The target was a helicase ATP-binding domain-containing protein from Coprinellus micaceus.

Target sequence: MAPIFKTPLGYARIKEILRDLKIEPHDHQLEGIAASLDREDVIATMATGSGKTGFYTFLMLVILAISRDPALALGGIHLPANPAMLVVVPTRALQEDMKRAMSEFGLDAAVLNKDSLAANWNLWNECQEMHTVLLISPELLTSLDFTKKLLDVPPFRKRLCRFCREGRHLGADNGGRWKRQR

Starting nanobody, numbered sequentially along the chain: QVQLVESGGGLVQAGGSLRLSCAASGRTSGIFAMGWFRQAQGKEREFVATILWIKDRTYYTNSVKGRFTISRDDATNTVYLQMNSLKPEDTAIYYCAASQVPSISRLRLTSGYDYWGQGTQVTVSS

Folding the sequences together gives this model.
Amino acid sequence: MAPIFKTPLGYARIKEILRDLKIEPHDHQLEGIAASLDREDVIATMATGSGKTGFYTFLMLVILAISRDPALALGGIHLPANPAMLVVVPTRALQEDMKRAMSEFGLDAAVLNKDSLAANWNLWNECQEMHTVLLISPELLTSLDFTKKLLDVPPFRKRLCRFCREGRHLGADNGGRWKRQR
Amino acid sequence: QVQLVESGGGLVQAGGSLRLSCAASGRTSGIFAMGWFRQAQGKEREFVATILWIKDRTYYTNSVKGRFTISRDDATNTVYLQMNSLKPEDTAIYYCAASQVPSISRLRLTSGYDYWGQGTQVTVSS
Repeated sequence: MAPIFKTPLGYARIKEILRDLKIEPHDHQLEGIAASLDREDVIATMATGSGKTGFYTFLMLVILAISRDPALALGGIHLPANPAMLVVVPTRALQEDMKRAMSEFGLDAAVLNKDSLAANWNLWNECQEMHTVLLISPELLTSLDFTKKLLDVPPFRKRLCRFCREGRHLGADNGGRWKRQR
Repeated sequence: QVQLVESGGGLVQAGGSLRLSCAASGRTSGIFAMGWFRQAQGKEREFVATILWIKDRTYYTNSVKGRFTISRDDATNTVYLQMNSLKPEDTAIYYCAASQVPSISRLRLTSGYDYWGQGTQVTVSS
């Protein structure tokens, strides 16, 4: 099938949304955002860590805009009403840096690692319905708590629209199971 | 889902000051902007000021620039409107509003806001 967002019209729509927010994306960020919206199995390669943070930030802003204003949608794209994006982040320092950067754009990001869970026992339950971006450490991905208290919980499954690891997009649609691909 | 509660209205003489507060509660995740509209008797609701959750961006209608200041407290999801040098034409019901749509171009329009408070009366006498 022909791409919807990886087209001149799709690129123009993404730019329109971001320009209204006074954001000018780099070309590779624009291409990655379009590929993600087209649900392509595309590994977004970013030159720096700050480039990756910008990509996730701008992608989520575009998702939120389209989710809350159907007039911005192209090609019948369907996004949850309360979308969430899960991003695997390898270090606590990077998680905190990304949370801070995202907050400067109005994105509500939560950090999920052993320390944050120890400090807030209710954090899994909060994330089921709150926080727009979840920045999760790799060691939690295999934990029973992650699976049972978040990933497989129906309120969260209805929210989760993108699952990103190391610049990759992992599909949201594996029979309701979120698994790494490639 | 989001509840907005205004306070701080009242009667004040021309040249005086008031400070309005608006506290947001409920599912406040994803608020991109909160602001104030006002409605004088017999008139349509009009934009006064808004503040974004994007790094201290604020917007004002021209008639209040330099007199009104909007500010926010992220910890409590509360927005304030400091109104100085009040004039009789500022008399209105002031409504707090919140938007979850990430769009700056809609923030001057009532259609850009998803949630509204009950309003608080501000009366400025000569």

All structures and binding effects here were model predictions, so experiments might show otherwise.

## Mutant 1: S103N and R106T

S103N with R106T was predicted to destabilize the complex greatly relative to the starting template. In the binder's CDR3, Ser103 had hydrogen-bonded to target Asp20, and Arg106 had formed a salt bridge with target Asp69, which a short, neutral threonine could not reproduce. The mutant could not be placed reliably, leaving its new contacts unknown.

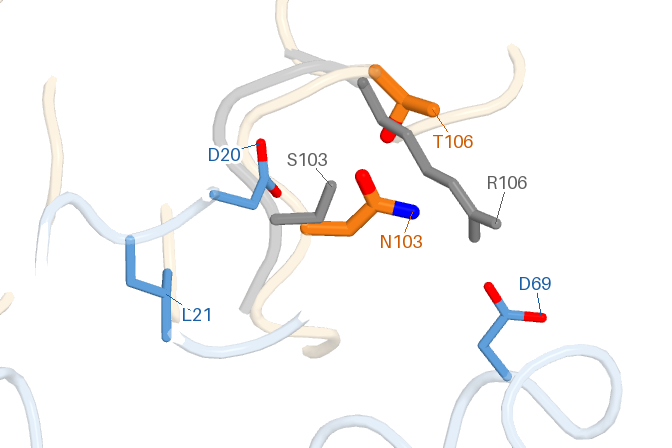
S103N and R106T overlaid on the template's pose near target Asp20, Leu21 and Asp69, with old side chains gray, new ones orange and target residues blue. Only one of the repeated predictions is pictured each time, with dashes for its possible hydrogen bonds; only those that persist from model to model count as bonds in the text.

## Mutant 2: G30R and R57M

All told, the G30R and R57M mutant was predicted to bind far more weakly. Binder Gly30 (CDR1) had lacked a steady contact, while Arg57 (CDR2) had hydrogen-bonded to the target's Leu21 backbone and rested against its Lys22. Methionine's side chain cannot donate that bond, though the uncertain pose left the cause open.

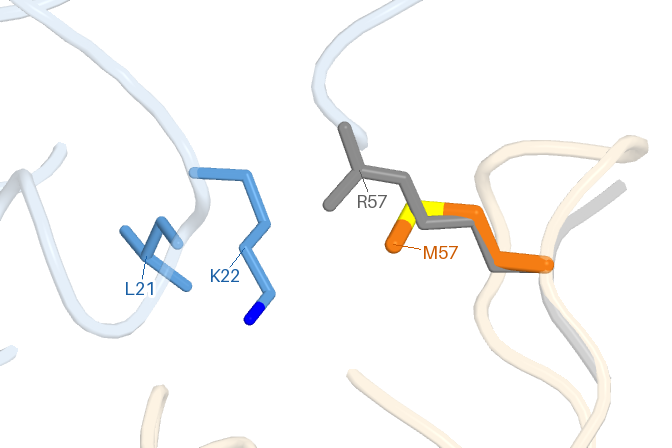
R57M overlaid on the template's pose near target Leu21 and Lys22.

## Mutant 3: I54L and S103D

With I54L and S103D, the binder's modelled hold became much looser, and no dependable pose emerged. Leucine shifted the branching of binder Ile54 (CDR2), which had packed against target Phe105. Aspartate put a negative charge where binder Ser103 had bonded to target Asp20, plausibly causing repulsion.

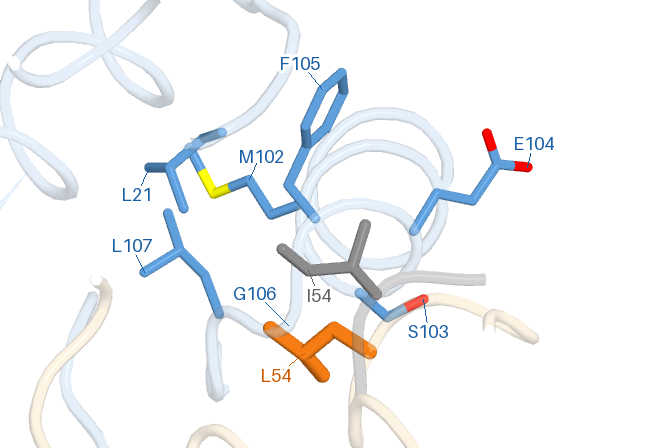
I54L overlaid on the template's pose near target Leu21 and Phe105.

## Mutant 4: S29R and G30Y

S29R with G30Y was predicted to be highly detrimental to binding. Binder Ser29 (CDR1) had hydrogen-bonded to the target's Asp108 and His131 backbone. Arginine might have complemented that aspartate, but adjacent bulky replacements may have crowded the loop. Their contacts could not be established.

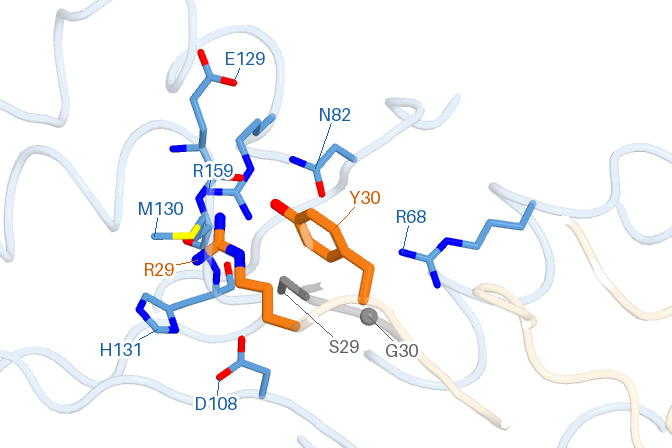
S29R and G30Y overlaid on the template's pose near target Arg68, Asp108 and His131.

## Mutant 5: S29D and G30L

S29D with G30L stabilized the modelled complex, and this mutant became the template. Binder Asp29 kept the bond to the target's His131 backbone and lay against its Asp108, trading a hydrogen bond for a close like charge. Binder Leu30 only grazed target Arg68 and Asn82.

Elsewhere, binder Phe32 gained packing with target Leu107. Binder Arg27 lost its salt bridge to target Glu129, settled against target Met130 and approached the like-charged target Arg159. Added packing may have outweighed the poorer electrostatics, but neither edit could be credited alone.

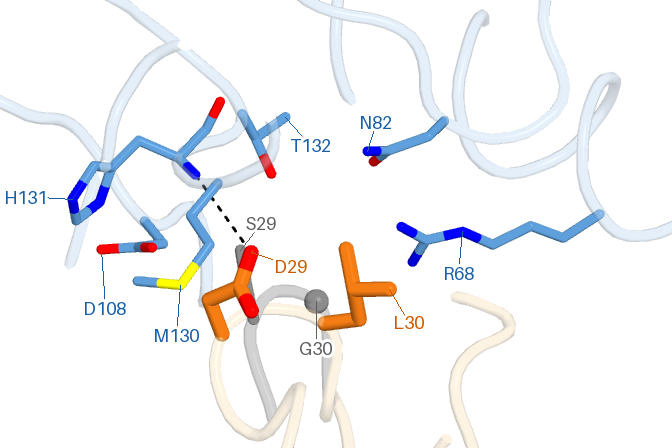
S29D and G30L near target Arg68, Asn82, Asp108 and His131.

## Mutant 6: D29S and W53S

The D29S and W53S mutant was predicted to bind much more weakly than the new template. Binder Ser29 regained its hydrogen bond to target Asp108 but lacked the one to target His131. In CDR2, binder Trp53 had skimmed target Ser103, Glu104 and Gly106, whereas Ser53 packed against that glycine.

Binder Arg27 moved off target Met130 and away from target Arg159, and binder Phe32 left target Leu64. These shifts suggested that the tryptophan might support the loops, although its effect was not isolated.

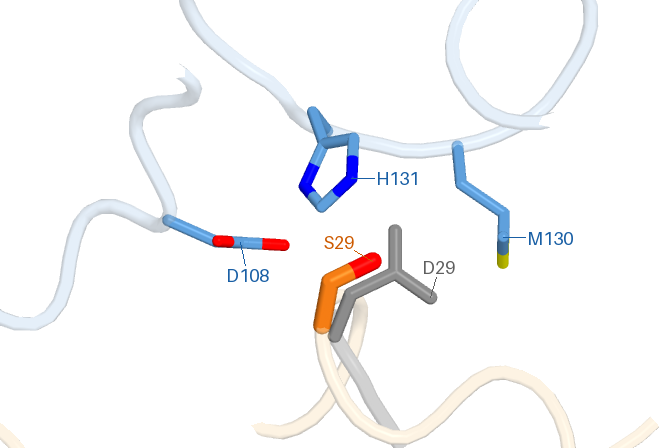
D29S near target Asp108, Met130 and His131.

## Mutant 7: W53Q and R106H

W53Q and R106H sharply loosened the predicted hold, leaving the pose unresolved. Glutamine removed the binder's large ring at position 53. Histidine, shorter and mostly uncharged, probably could not replace binder Arg106's packing and salt bridge with target Asp69.

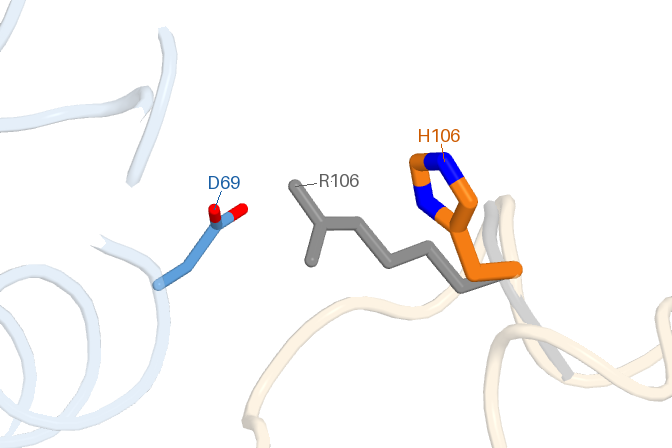
R106H overlaid on the template's pose near target Asp69.

## Mutant 8: L30E and S105D

L30E with S105D was expected to harm binding severely, and the model found no convincing placement. Glutamate replaced the binder's lightly contacting Leu30. Binder Ser105 (CDR3) had bonded to target Asp20 through both backbone and side chain, so aspartate there risked repulsion.

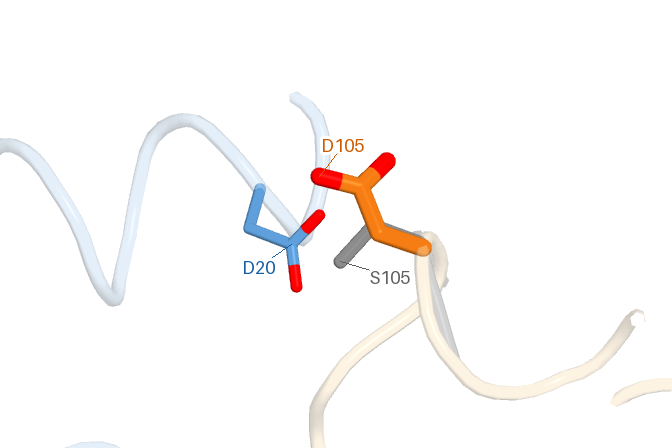
S105D overlaid on the template's pose near target Asp20.

## Mutant 9: K55R and S105E

K55R with S105E was computed to destabilize the complex greatly. Binder Lys55 (CDR2) had shared a backbone hydrogen bond with target Glu104, which arginine could in principle keep. Another acid facing target Asp20 seemed the likelier problem, though no reliable pose was available to check this.

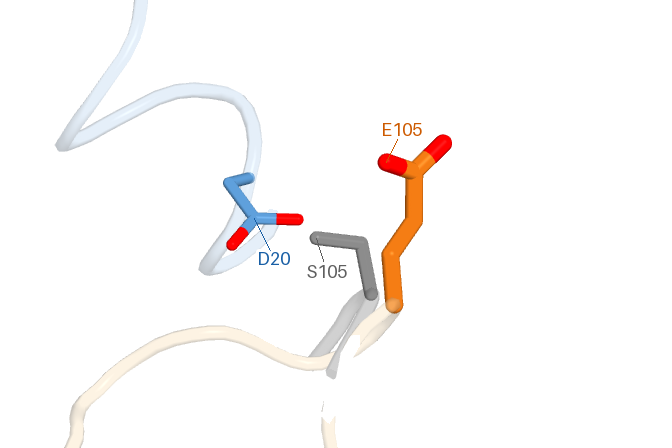
S105E overlaid on the template's pose near target Asp20.

## Mutant 10: L30I and F32L

Overall, the L30I and F32L mutant was predicted to bind more strongly, and it became the template. Binder Ile30 brushed target Arg68 and Asn82, as leucine had. Binder Phe32 (CDR1) had contacted target Leu61, Leu64, Gly106 and Leu107, while Leu32 kept only the glycine.

Binder Trp53 now packed against target Gly106, and binder Arg27 no longer sat near target Arg159. The smaller leucine may have let the loops settle, but its reduced contacts did not themselves explain the gain.

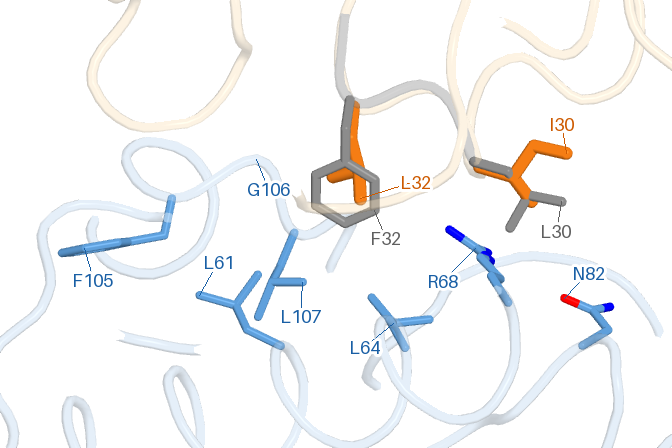
L30I and F32L near target Leu61, Leu64, Arg68, Asn82, Gly106 and Leu107.

## Mutant 11: I30S and P102K

Under I30S and P102K, the modelled hold was far looser and the binding position uncertain. Serine removed hydrophobic bulk from the binder's CDR1. Binder Pro102 (CDR3) had nestled against target Leu21, Leu64 and Ala65, a nonpolar patch probably ill suited to a flexible, charged lysine.

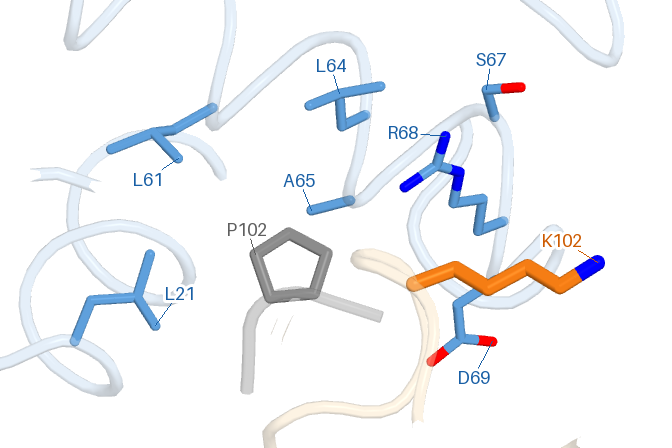
P102K overlaid on the template's pose near target Leu21, Leu64 and Ala65.

## Mutant 12: I54L and I104Y

I54L with I104Y was predicted to be very damaging to binding. In this template, binder Ile54 packed against target Leu21, Leu61 and Phe105. Binder Ile104 (CDR3) lay along target Asp20, Leu21 and Lys22, its backbone bonded to the aspartate. Either replacement may have spoiled a close fit, but the new contacts were unresolved.

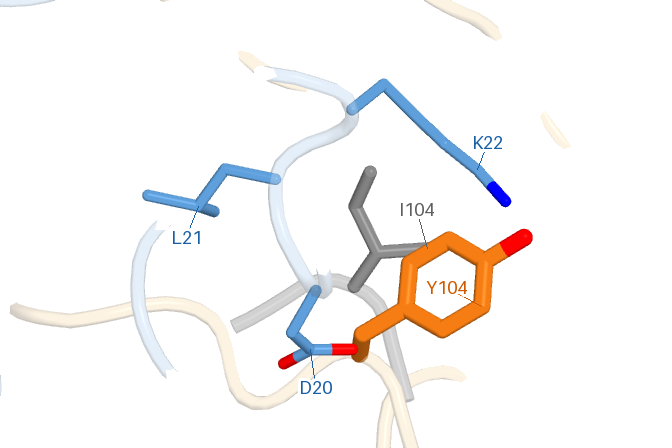
I104Y overlaid on the template's pose near target Asp20, Leu21 and Lys22.

## Mutant 13: L32Q and I104K

L32Q with I104K greatly destabilized the predicted complex, yielding no trustworthy pose. Binder Leu32 had rested against target Gly106, and binder Ile104 against target Leu21 and its neighbours. Making both polar probably sacrificed packing, even with target Asp20 near the new lysine.

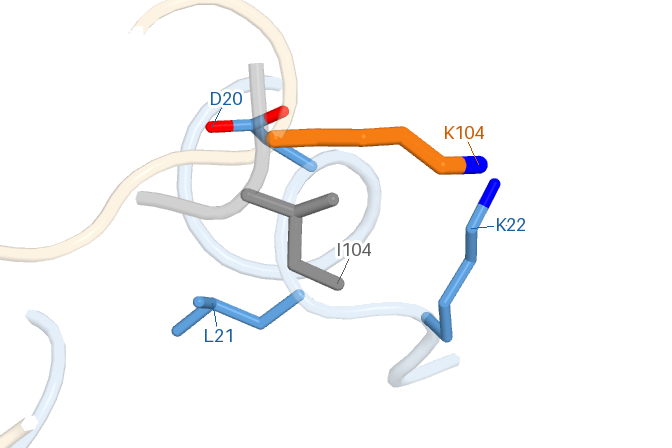
I104K overlaid on the template's pose near target Asp20, Leu21 and Lys22.

## Mutant 14: I104Y and R106K

The I104Y and R106K mutant was expected to bind far more weakly and could not be positioned reliably. Lysine kept the charge that had paired with target Asp69 but lacked arginine's reach and geometry. Because the bulky binder Tyr104 accompanied it, lysine's own suitability remained unknown.

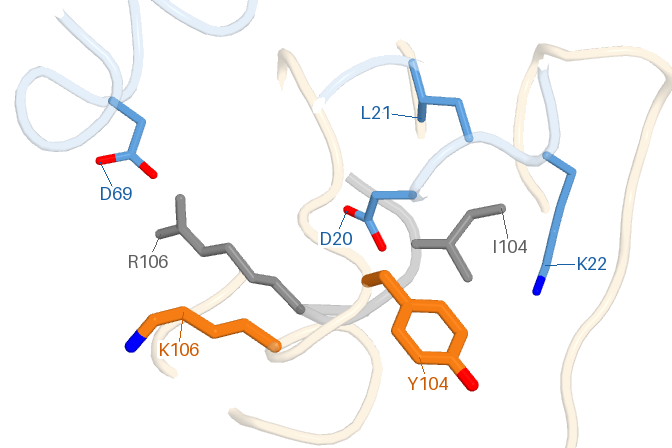
I104Y and R106K overlaid on the template's pose near target Asp20, Leu21, Lys22 and Asp69.

## Mutant 15: R27E and V101E

R27E and V101E left the computed hold much looser, with no settled pose. Binder Arg27 (CDR1) had hydrogen-bonded to the target's Asn82 and Glu129 backbone and lain against its Met130. Glutamate could not donate those bonds. Binder Val101 (CDR3) had packed against target Arg68, and offering that arginine an acid did not rescue the pair.

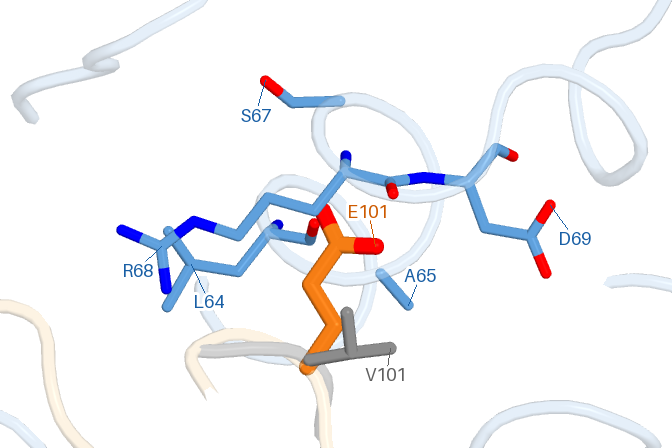
V101E overlaid on the template's pose near target Arg68 and Asp69.

## Mutant 16: P102I and S103Y

P102I with S103Y was predicted to impair binding severely, and the pose was again uncertain. Isoleucine stayed nonpolar beside target Leu21, Leu64 and Ala65 but gave up proline's backbone constraint. Tyrosine was probably too large to reproduce binder Ser103's bond to target Asp20.

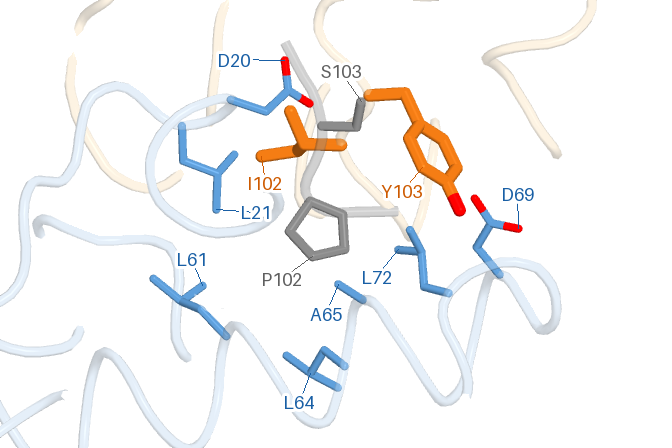
P102I and S103Y overlaid on the template's pose near target Asp20, Leu21, Leu64 and Ala65.

## The resulting design

Mutant 10 was the best overall, carrying S29D, G30I and F32L relative to the start. It was predicted to bind far better than the starting nanobody, with moderate confidence in the interface.

Final sequence: QVQLVESGGGLVQAGGSLRLSCAASGRTDIILAMGWFRQAQGKEREFVATILWIKDRTYYTNSVKGRFTISRDDATNTVYLQMNSLKPEDTAIYYCAASQVPSISRLRLTSGYDYWGQGTQVTVSS

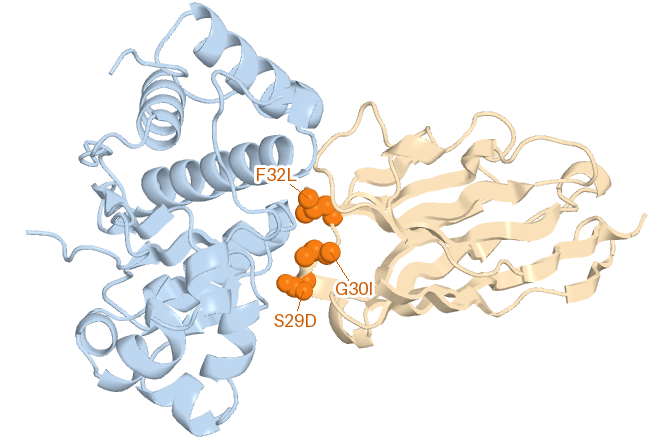
The whole final complex, with the target pale blue, the binder pale orange and side chains differing from the start as orange spheres.

## What the target wanted

The predictions favored keeping the binder's CDR3 intact: rigid Pro102 against target Leu21, Leu64 and Ala65; small Ser103 and Ser105 flanking hydrophobic Ile104 at target Asp20; Gln100 and Val101 against target Arg68; and positive Arg106 at target Asp69.

In the binder's CDR2, they favored bulky Trp53 by target Gly106, branched Ile54 against target Leu21, Leu61 and Phe105, positive Lys55 forming a salt bridge with target Glu104, and Arg57 bonding to the target's Leu21 backbone. The gains came from the binder's CDR1, with Arg27 retained, Asp29 bonding to the target's His131 backbone, and aliphatic residues at 30 and 32.

The predictions argued against acids or bulky rings facing target Asp20, polar replacements at the binder's hydrophobic contacts, and removing its interface arginines. Because every mutant paired two edits, these single-position preferences remained inferences.